# Nanobody variants against a Pseudanabaena cinerea protein

The target is the nucleotidyltransferase domain-containing protein from Pseudanabaena cinerea.

Target sequence: MESKVLLQRIKEIVYEIEPTAQIFLYGSRARANARPDSDWDILILVDGVVNPSRRDRLRHQIYEIEWETGEVICSIIRSRQEWNTPRFQQTPFSKSIEKEAILL

Starting nanobody, numbered sequentially along the chain: EVQLVESGGGLVQAGGSLRLSCAASGSISKVDGAGWYRQAPGKQRVVVASINELLGTFYSNSVKGRFTISRDNAKNTVYLQMNSLKPEDTAVYYCWLQKRLLRSYWGQGTQVTVSS

Folding the sequences together gives this model.
Amino acid sequence: MESKVLLQRIKEIVYEIEPTAQIFLYGSRARANARPDSDWDILILVDGVVNPSRRDRLRHQIYEIEWETGEVICSIIRSRQEWNTPRFQQTPFSKSIEKEAILL
Amino acid sequence: EVQLVESGGGLVQAGGSLRLSCAASGSISKVDGAGWYRQAPGKQRVVVASINELLGTFYSNSVKGRFTISRDNAKNTVYLQMNSLKPEDTAVYYCWLQKRLLRSYWGQGTQVTVSS
């Protein structure tokens, strides 16, 4: 219940800024082996180029949620096109996330 | 591999209704979520509605109260009921499904045109 409320808030804030997005939970919270103080690891896939300004706008809004809740939210924002390249999909990082990611 | 076929688009007058359907072929035995995106001319493809087991339904602010997403698991079909249509709802509507391992599937799109 508390976790779903937090995740719903994250989803709402992300869509206000990035309506093209697909949003996923990964890491220990997705694996159901998180400690109470574990970070919330969020993957956000968007269309188009992800430049620093675009990334910072979204992270700033996520920071407001962290302030309100006391939770630590680690976000990764990536181009959907980049994520789907064969080069990227062969990395250990992408393989790990794809194995455990849960759609928000 | 999953193929998605949308239907139910067309031309409708403002204030009217349409029901979009998205039939999945192939195996969808484990679908994490489903949804509808739309793309108006010259704009990005944006979320309209989604449904998943974890968080339930989501609607963009522009369609909240007017559109309803649903799914019929027995028929492997996702629906979008669109009521009180406005000219700004004119777009190509894309169905998508999300499976495990970050596997997303998209339909070819169906045109919805709302005349004033």

All structures and binding effects described here are computed predictions, and none is an experimental measurement.

1. Arg100Tyr, in the binder's CDR3, is predicted to diminish binding. Arginine hydrogen-bonds to the backbone of target Lys99, whereas tyrosine finds no lasting partner. The long, flexible donor probably reaches a backbone site that the stiffer ring cannot. The starting design remains the parent sequence.

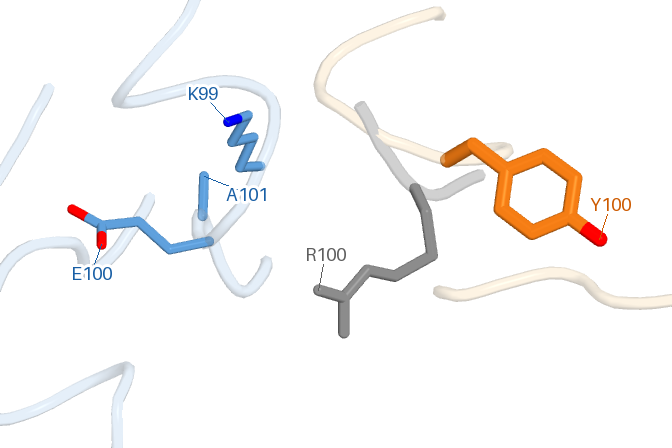
Arg100Tyr beside target Lys99, Glu100 and Ala101, with the old side chain in gray, the new one in orange and target residues in blue. In every panel, a dashed line is a polar contact in that particular model; the text counts only contacts that most of the models share.

2. Asp32Arg, in CDR1, is predicted to diminish binding sharply. Aspartate only grazes target Ala101 and Leu103, while arginine hydrogen-bonds to the backbone of target Glu98 and Ala101. The nanobody shifts, however. Although other contacts form, binder Val47 loses its backbone hydrogen bond with target Pro19, and binder Gln44 and Leu55 leave target Thr20 and Lys4, respectively. The new bonds seem to come at the expense of the overall fit.

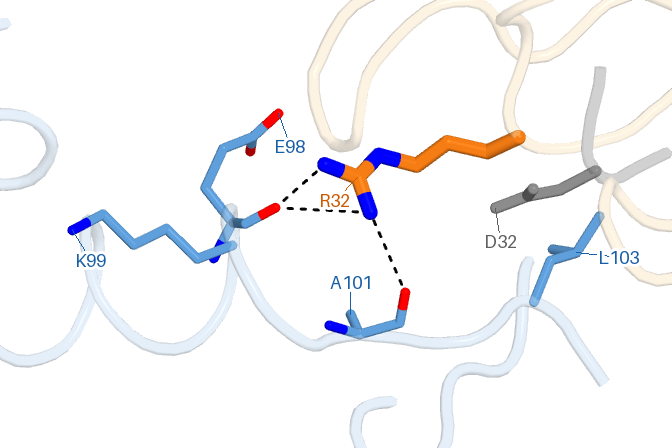
Asp32Arg with target Glu98, Lys99, Ala101 and Leu103.

3. The CDR3 mutation Ser104His diminishes predicted binding. Both residues merely brush target Gln22. Binder Gln98 gains a hydrogen bond to that glutamine, while binder Gln44 comes away from target Thr20. The contacts offer no clear explanation for the decline.

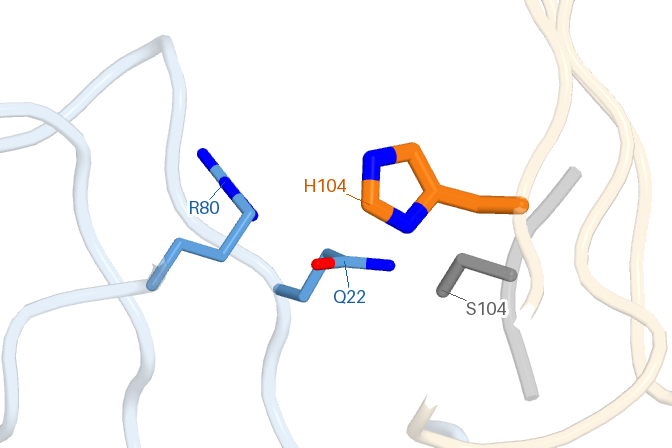
Ser104His with target Gln22 and Arg80.

4. Asp32Asn, in CDR1, is expected to diminish binding. Asparagine stays at the fringe of target Leu103. Binder Leu101 gains contact with target Phe24 and Ile97, but binder Arg100 loses its bond to the target Lys99 backbone. Since a neutral replacement hurts and a positive one hurts more, the negative charge of Asp32 may matter despite its scant direct contact.

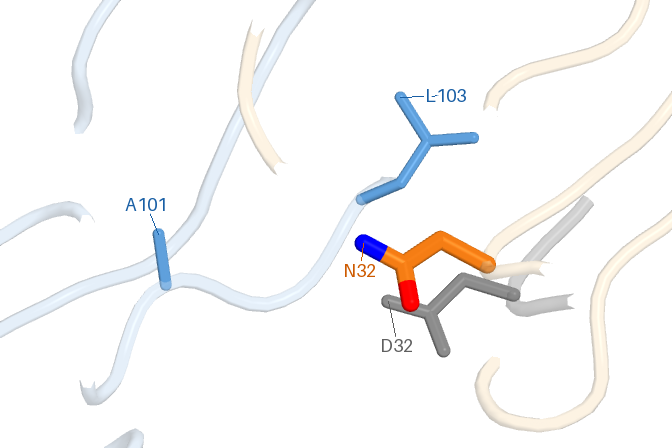
Asp32Asn with target Ala101 and Leu103.

5. With Leu55Ile in CDR2, modelled binding diminishes. Leucine rests against target Lys4, Leu7 and Leu104. Isoleucine trades Lys4 for Gln8 on the same target helix, also bonding to it through its own backbone. Neighbouring CDR2 residues gain contacts, but binder Tyr37 and Arg100 lose their hydrogen bonds to the target backbone, and binder Leu102 leaves target Phe24. Branching closer to the main chain may reseat the loop at a cost elsewhere.

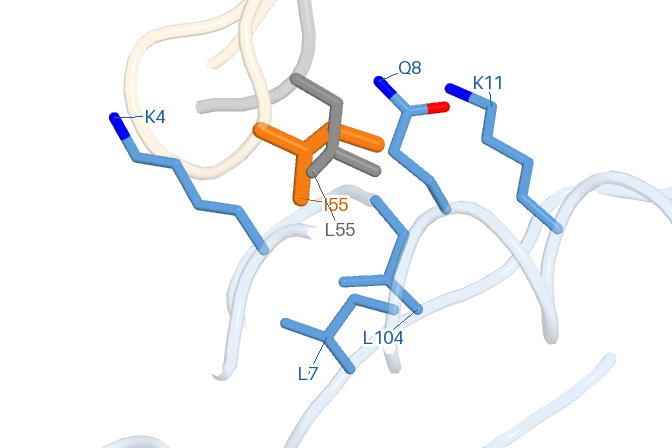
Leu55Ile with target Lys4, Leu7, Gln8, Lys11 and Leu104.

6. Leu55Ser, at the same position, is predicted to diminish binding greatly. The variant cannot be placed reliably on the target, so its contacts are unknown. A small polar residue presumably cannot replace leucine against target Leu7, Leu104 and the hydrocarbon stem of Lys4. Together with the isoleucine result, this suggests that both nonpolar bulk and shape matter.

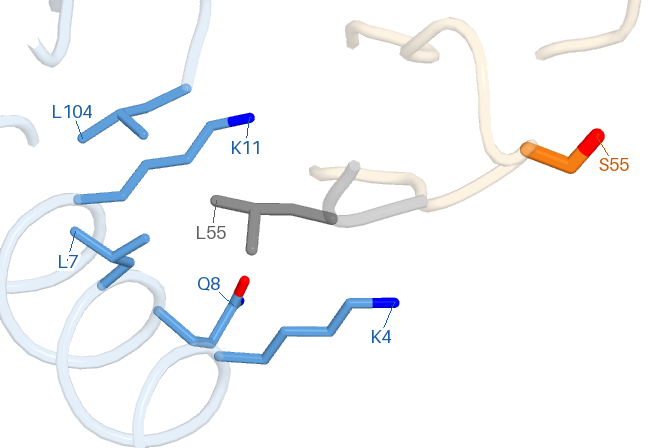
Leu55Ser laid onto the parent's pose, with target Lys4, Leu7, Gln8, Lys11 and Leu104.

7. Trp96Val, at the base of CDR3, strongly diminishes computed binding. Tryptophan lies against target Leu103, while valine makes no persistent contact and is probably too short to bridge the gap. Binder Gln98, Leu102 and Gln44 also part from target Phe24, Glu98 and Thr20, respectively, suggesting that the large ring supports the surrounding interface.

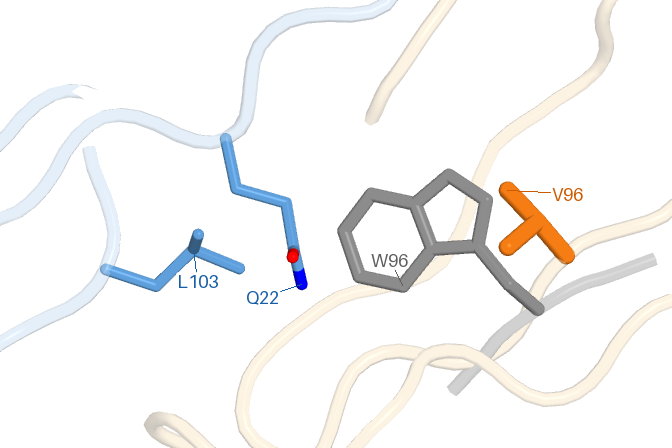
Trp96Val with target Gln22 and Leu103.

8. Leu101Asn, in CDR3, is predicted to diminish binding substantially. Leucine leans on target Lys99 and shares a main-chain hydrogen bond with target Glu98, whereas asparagine only skims Glu98. Binder Leu102 picks up target Ile97, and binder Gln44 loses target Thr20. The nonpolar side chain may be what holds the loop's backbone in position to bond.

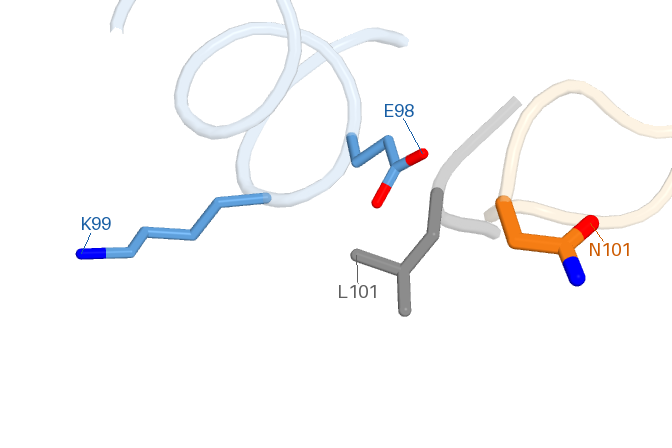
Leu101Asn with target Glu98 and Lys99.

9. The CDR2 mutation Leu54Phe is expected to diminish binding by a wide margin. Leucine sits loosely near target Lys4, Leu7 and Ile102 through Leu104. Phenylalanine settles against target Leu7 and Ile102, while binder Arg100 loses its bond to the target Lys99 backbone. The ring may be hard to accommodate, though these contacts do not fully explain so large a drop.

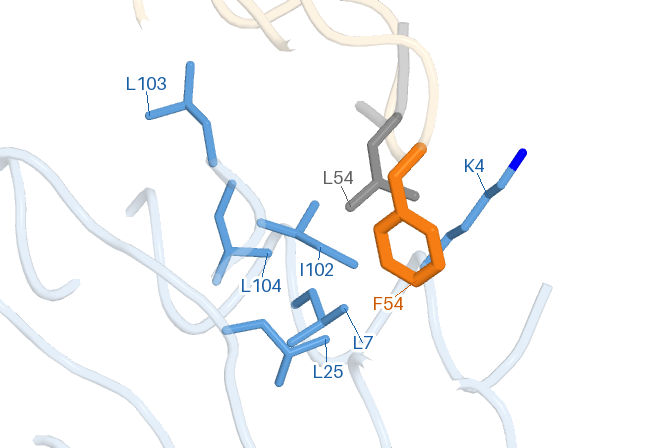
Leu54Phe with target Lys4, Leu7, Leu25, Ile102, Leu103 and Leu104.

10. Asn52Thr, in CDR2, is predicted to boost binding. Asparagine makes only glancing contact with target Lys11, Leu103 and Leu104, while threonine nestles against both leucines at the target's C-terminus. Its methyl group probably suits this nonpolar surface better than an amide does. This variant becomes the parent sequence.

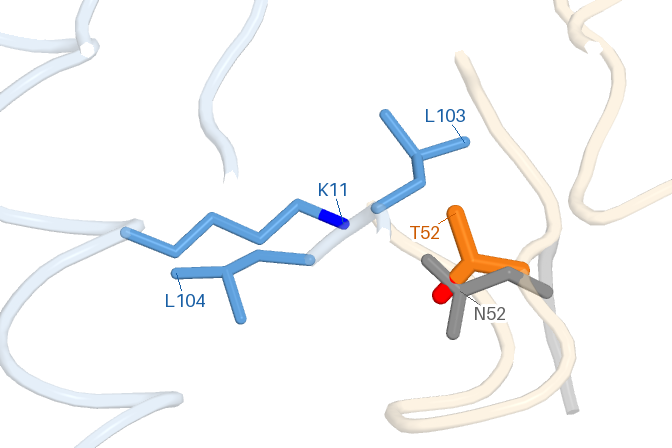
Asn52Thr with target Lys11, Leu103 and Leu104.

11. Leu54Phe, now alongside Thr52, diminishes predicted binding. In this parent, leucine rests on target Ile102. Phenylalanine adds target Leu7, Leu25 and Leu104, and its backbone hydrogen-bonds to target Lys4. Binder Phe58 gains target Glu12, but binder Val47 loses its packing against target Pro19. In both backgrounds, extra contact around the ring accompanies a loss elsewhere, hinting that its bulk disturbs how the nanobody sits.

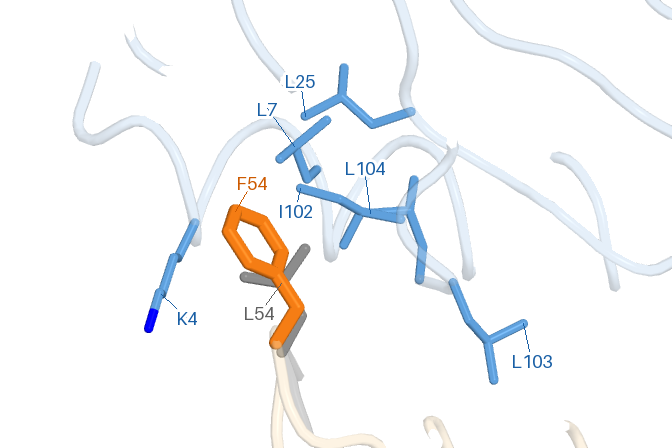
Leu54Phe in the Thr52 background, with target Lys4, Leu7, Leu25, Ile102 and Leu104.

12. Leu102Pro, in CDR3, boosts modelled binding. Leucine contacts target Phe24, Trp83, Glu98 and Ala101, whereas proline meets target Gln89 and Glu98. The patch does not go bare: binder Leu101, no longer against target Lys99, covers it in this variant. Binder Asp32 gains target Leu103, binder Phe58 gains target Glu12, and binder Tyr37 exchanges contact with target Thr20 for a hydrogen bond to target Gln22. Proline restricts the backbone and may steady a favorable loop shape. The parent sequence now carries Asn52Thr and Leu102Pro.

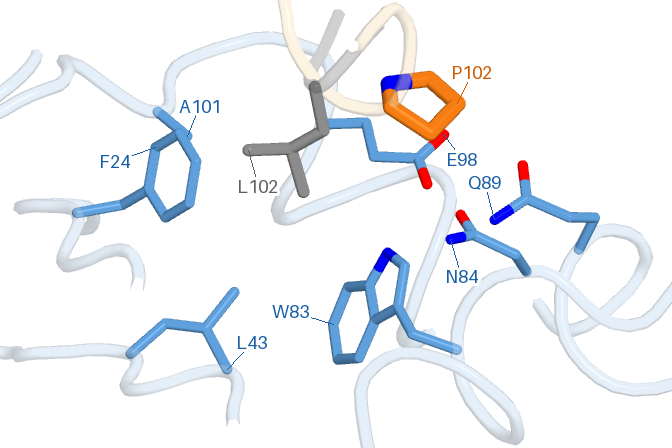
Leu102Pro with target Phe24, Trp83, Gln89, Glu98 and Ala101.

13. Phe58Leu, in CDR2, is predicted to diminish binding. Phenylalanine spans Lys11, Glu12 and Tyr15 along a target helix. Leucine keeps Lys11 and Tyr15 but misses Glu12, while binder Leu55 gains contact with target Lys11. The broad, flat ring likely covers this helix face more completely.

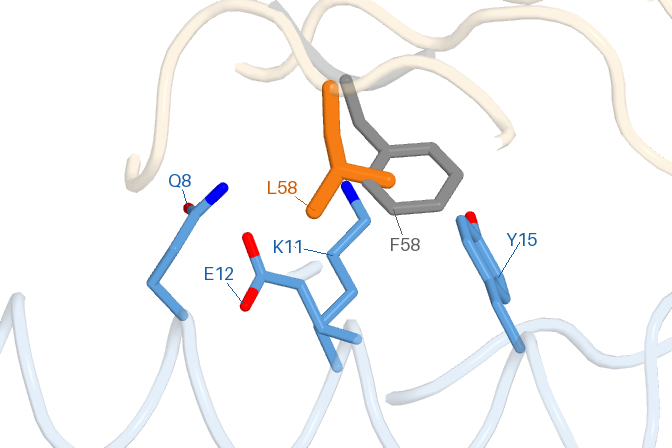
Phe58Leu with target Gln8, Lys11, Glu12 and Tyr15.

14. Trp96Tyr, in CDR3, leaves predicted binding about the same. Tryptophan contacts target Gln22 and Leu103 in this parent, and tyrosine retains only Gln22. Binder Tyr37 gains a hydrogen bond to target Tyr15, while binder Asp32 loses target Leu103 and binder Leu101 loses target Trp83 and Ala101. Another aromatic ring apparently fills the space adequately, unlike valine in the earlier background. The parent sequence keeps tryptophan.

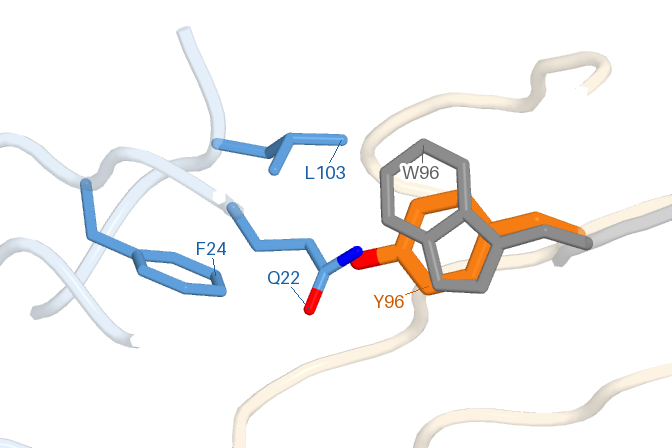
Trp96Tyr with target Gln22, Phe24 and Leu103.

15. Leu101Asn, now next to Pro102, is predicted to diminish binding sharply. Leucine lies against target Phe24, Trp83, Glu98 and Ala101, of which asparagine keeps only Glu98. Binder Pro102 swaps target Gln89 for Phe24, and contacts around target Gln22 rearrange. A polar amide is probably a poor cover for this largely nonpolar patch, and leucine is strongly preferred in both versions of the loop.

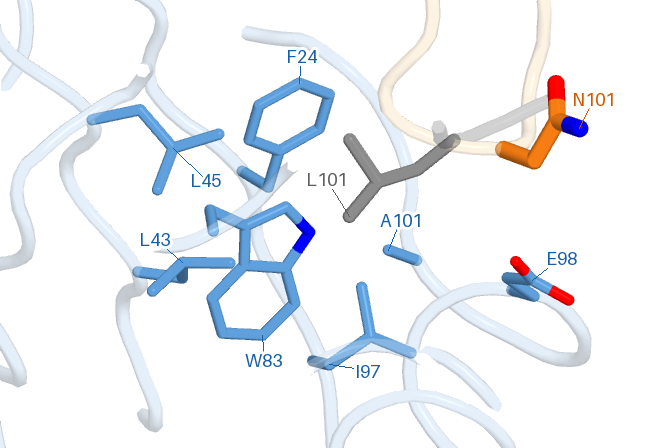
Leu101Asn in the Pro102 background, with target Phe24, Trp83, Ile97, Glu98 and Ala101.

16. With Leu54Met in CDR2, computed binding is essentially unchanged. Either side chain rests on target Ile102. Flexible methionine, close to leucine in size, seems to fit where the bulkier phenylalanine is disfavored. The parent sequence retains leucine.

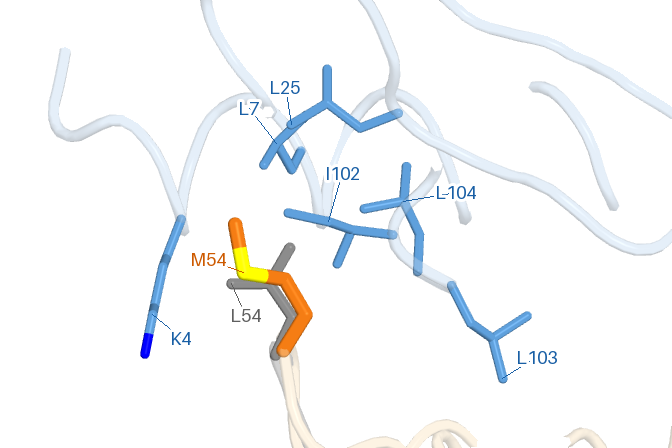
Leu54Met with target Lys4, Leu7, Leu25, Ile102, Leu103 and Leu104.

17. Gln98Arg, in CDR3, is expected to diminish binding greatly. Arginine preserves glutamine's contacts with target Phe24 and Leu103 and adds a hydrogen bond to target Gln22. However, binder Tyr37 loses its own bond to Gln22 and moves against target Thr20, binder Trp96 leaves Gln22, and binder Leu101 leaves target Ala101. The longer, charged side chain appears to displace partners that already serve this target strand well.

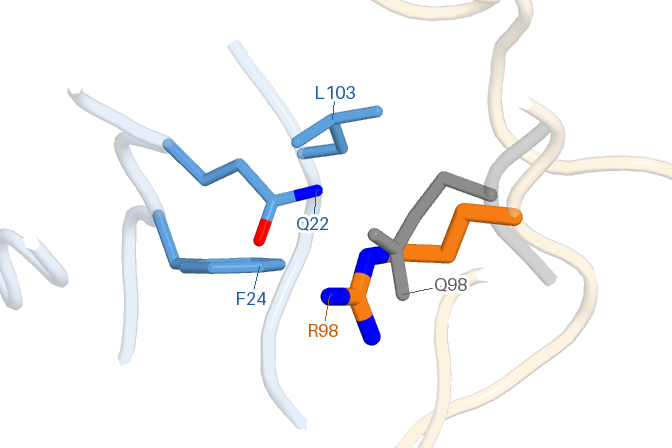
Gln98Arg with target Gln22, Phe24 and Leu103.

The best design overall is variant 12, which carries Asn52Thr and Leu102Pro. It is predicted to bind far better than the starting nanobody, and its interface is modelled with confidence.

Final sequence: EVQLVESGGGLVQAGGSLRLSCAASGSISKVDGAGWYRQAPGKQRVVVASITELLGTFYSNSVKGRFTISRDNAKNTVYLQMNSLKPEDTAVYYCWLQKRLPRSYWGQGTQVTVSS

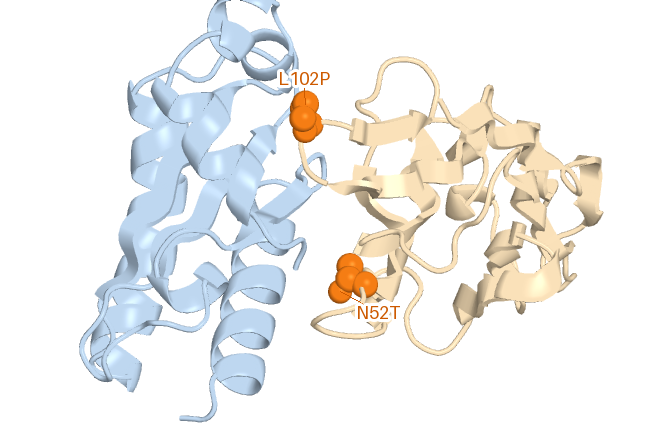
The final complex, with the target in pale blue, the binder in pale orange and the side chains from Asn52Thr and Leu102Pro as orange spheres.

Against this target, the predictions favor well-fitted nonpolar side chains over its first helix and C-terminal residues. In CDR2, that means compact Thr52 against target Leu103 and Leu104, leucine or methionine at 54 against target Ile102, Leu55 between target Leu7 and Leu104, and aromatic Phe58 across target Lys11, Glu12 and Tyr15.

In CDR3, they favor tryptophan or tyrosine at 96, neutral Gln98 over target Phe24 and Leu103, and hydrophobic Leu101 against target Phe24 and Trp83, followed by Pro102. Binder Asp32, Arg100 and Ser104 fare better than the replacements tried. Binder Ser50 hydrogen-bonds to target Lys11, and framework residues Tyr37, Gln44, Val46 and Val47 hold the target segment from Pro19 to Gln22, though no variant tests these positions.

The predictions disfavor polar residues at binder positions 55 and 101, smaller aliphatic replacements for the rings at 58 and 96, phenylalanine at 54, and arginine at 32 or 98. An added local contact often comes with lower predicted binding when established contacts elsewhere give way, so each mutation is best judged across the whole interface.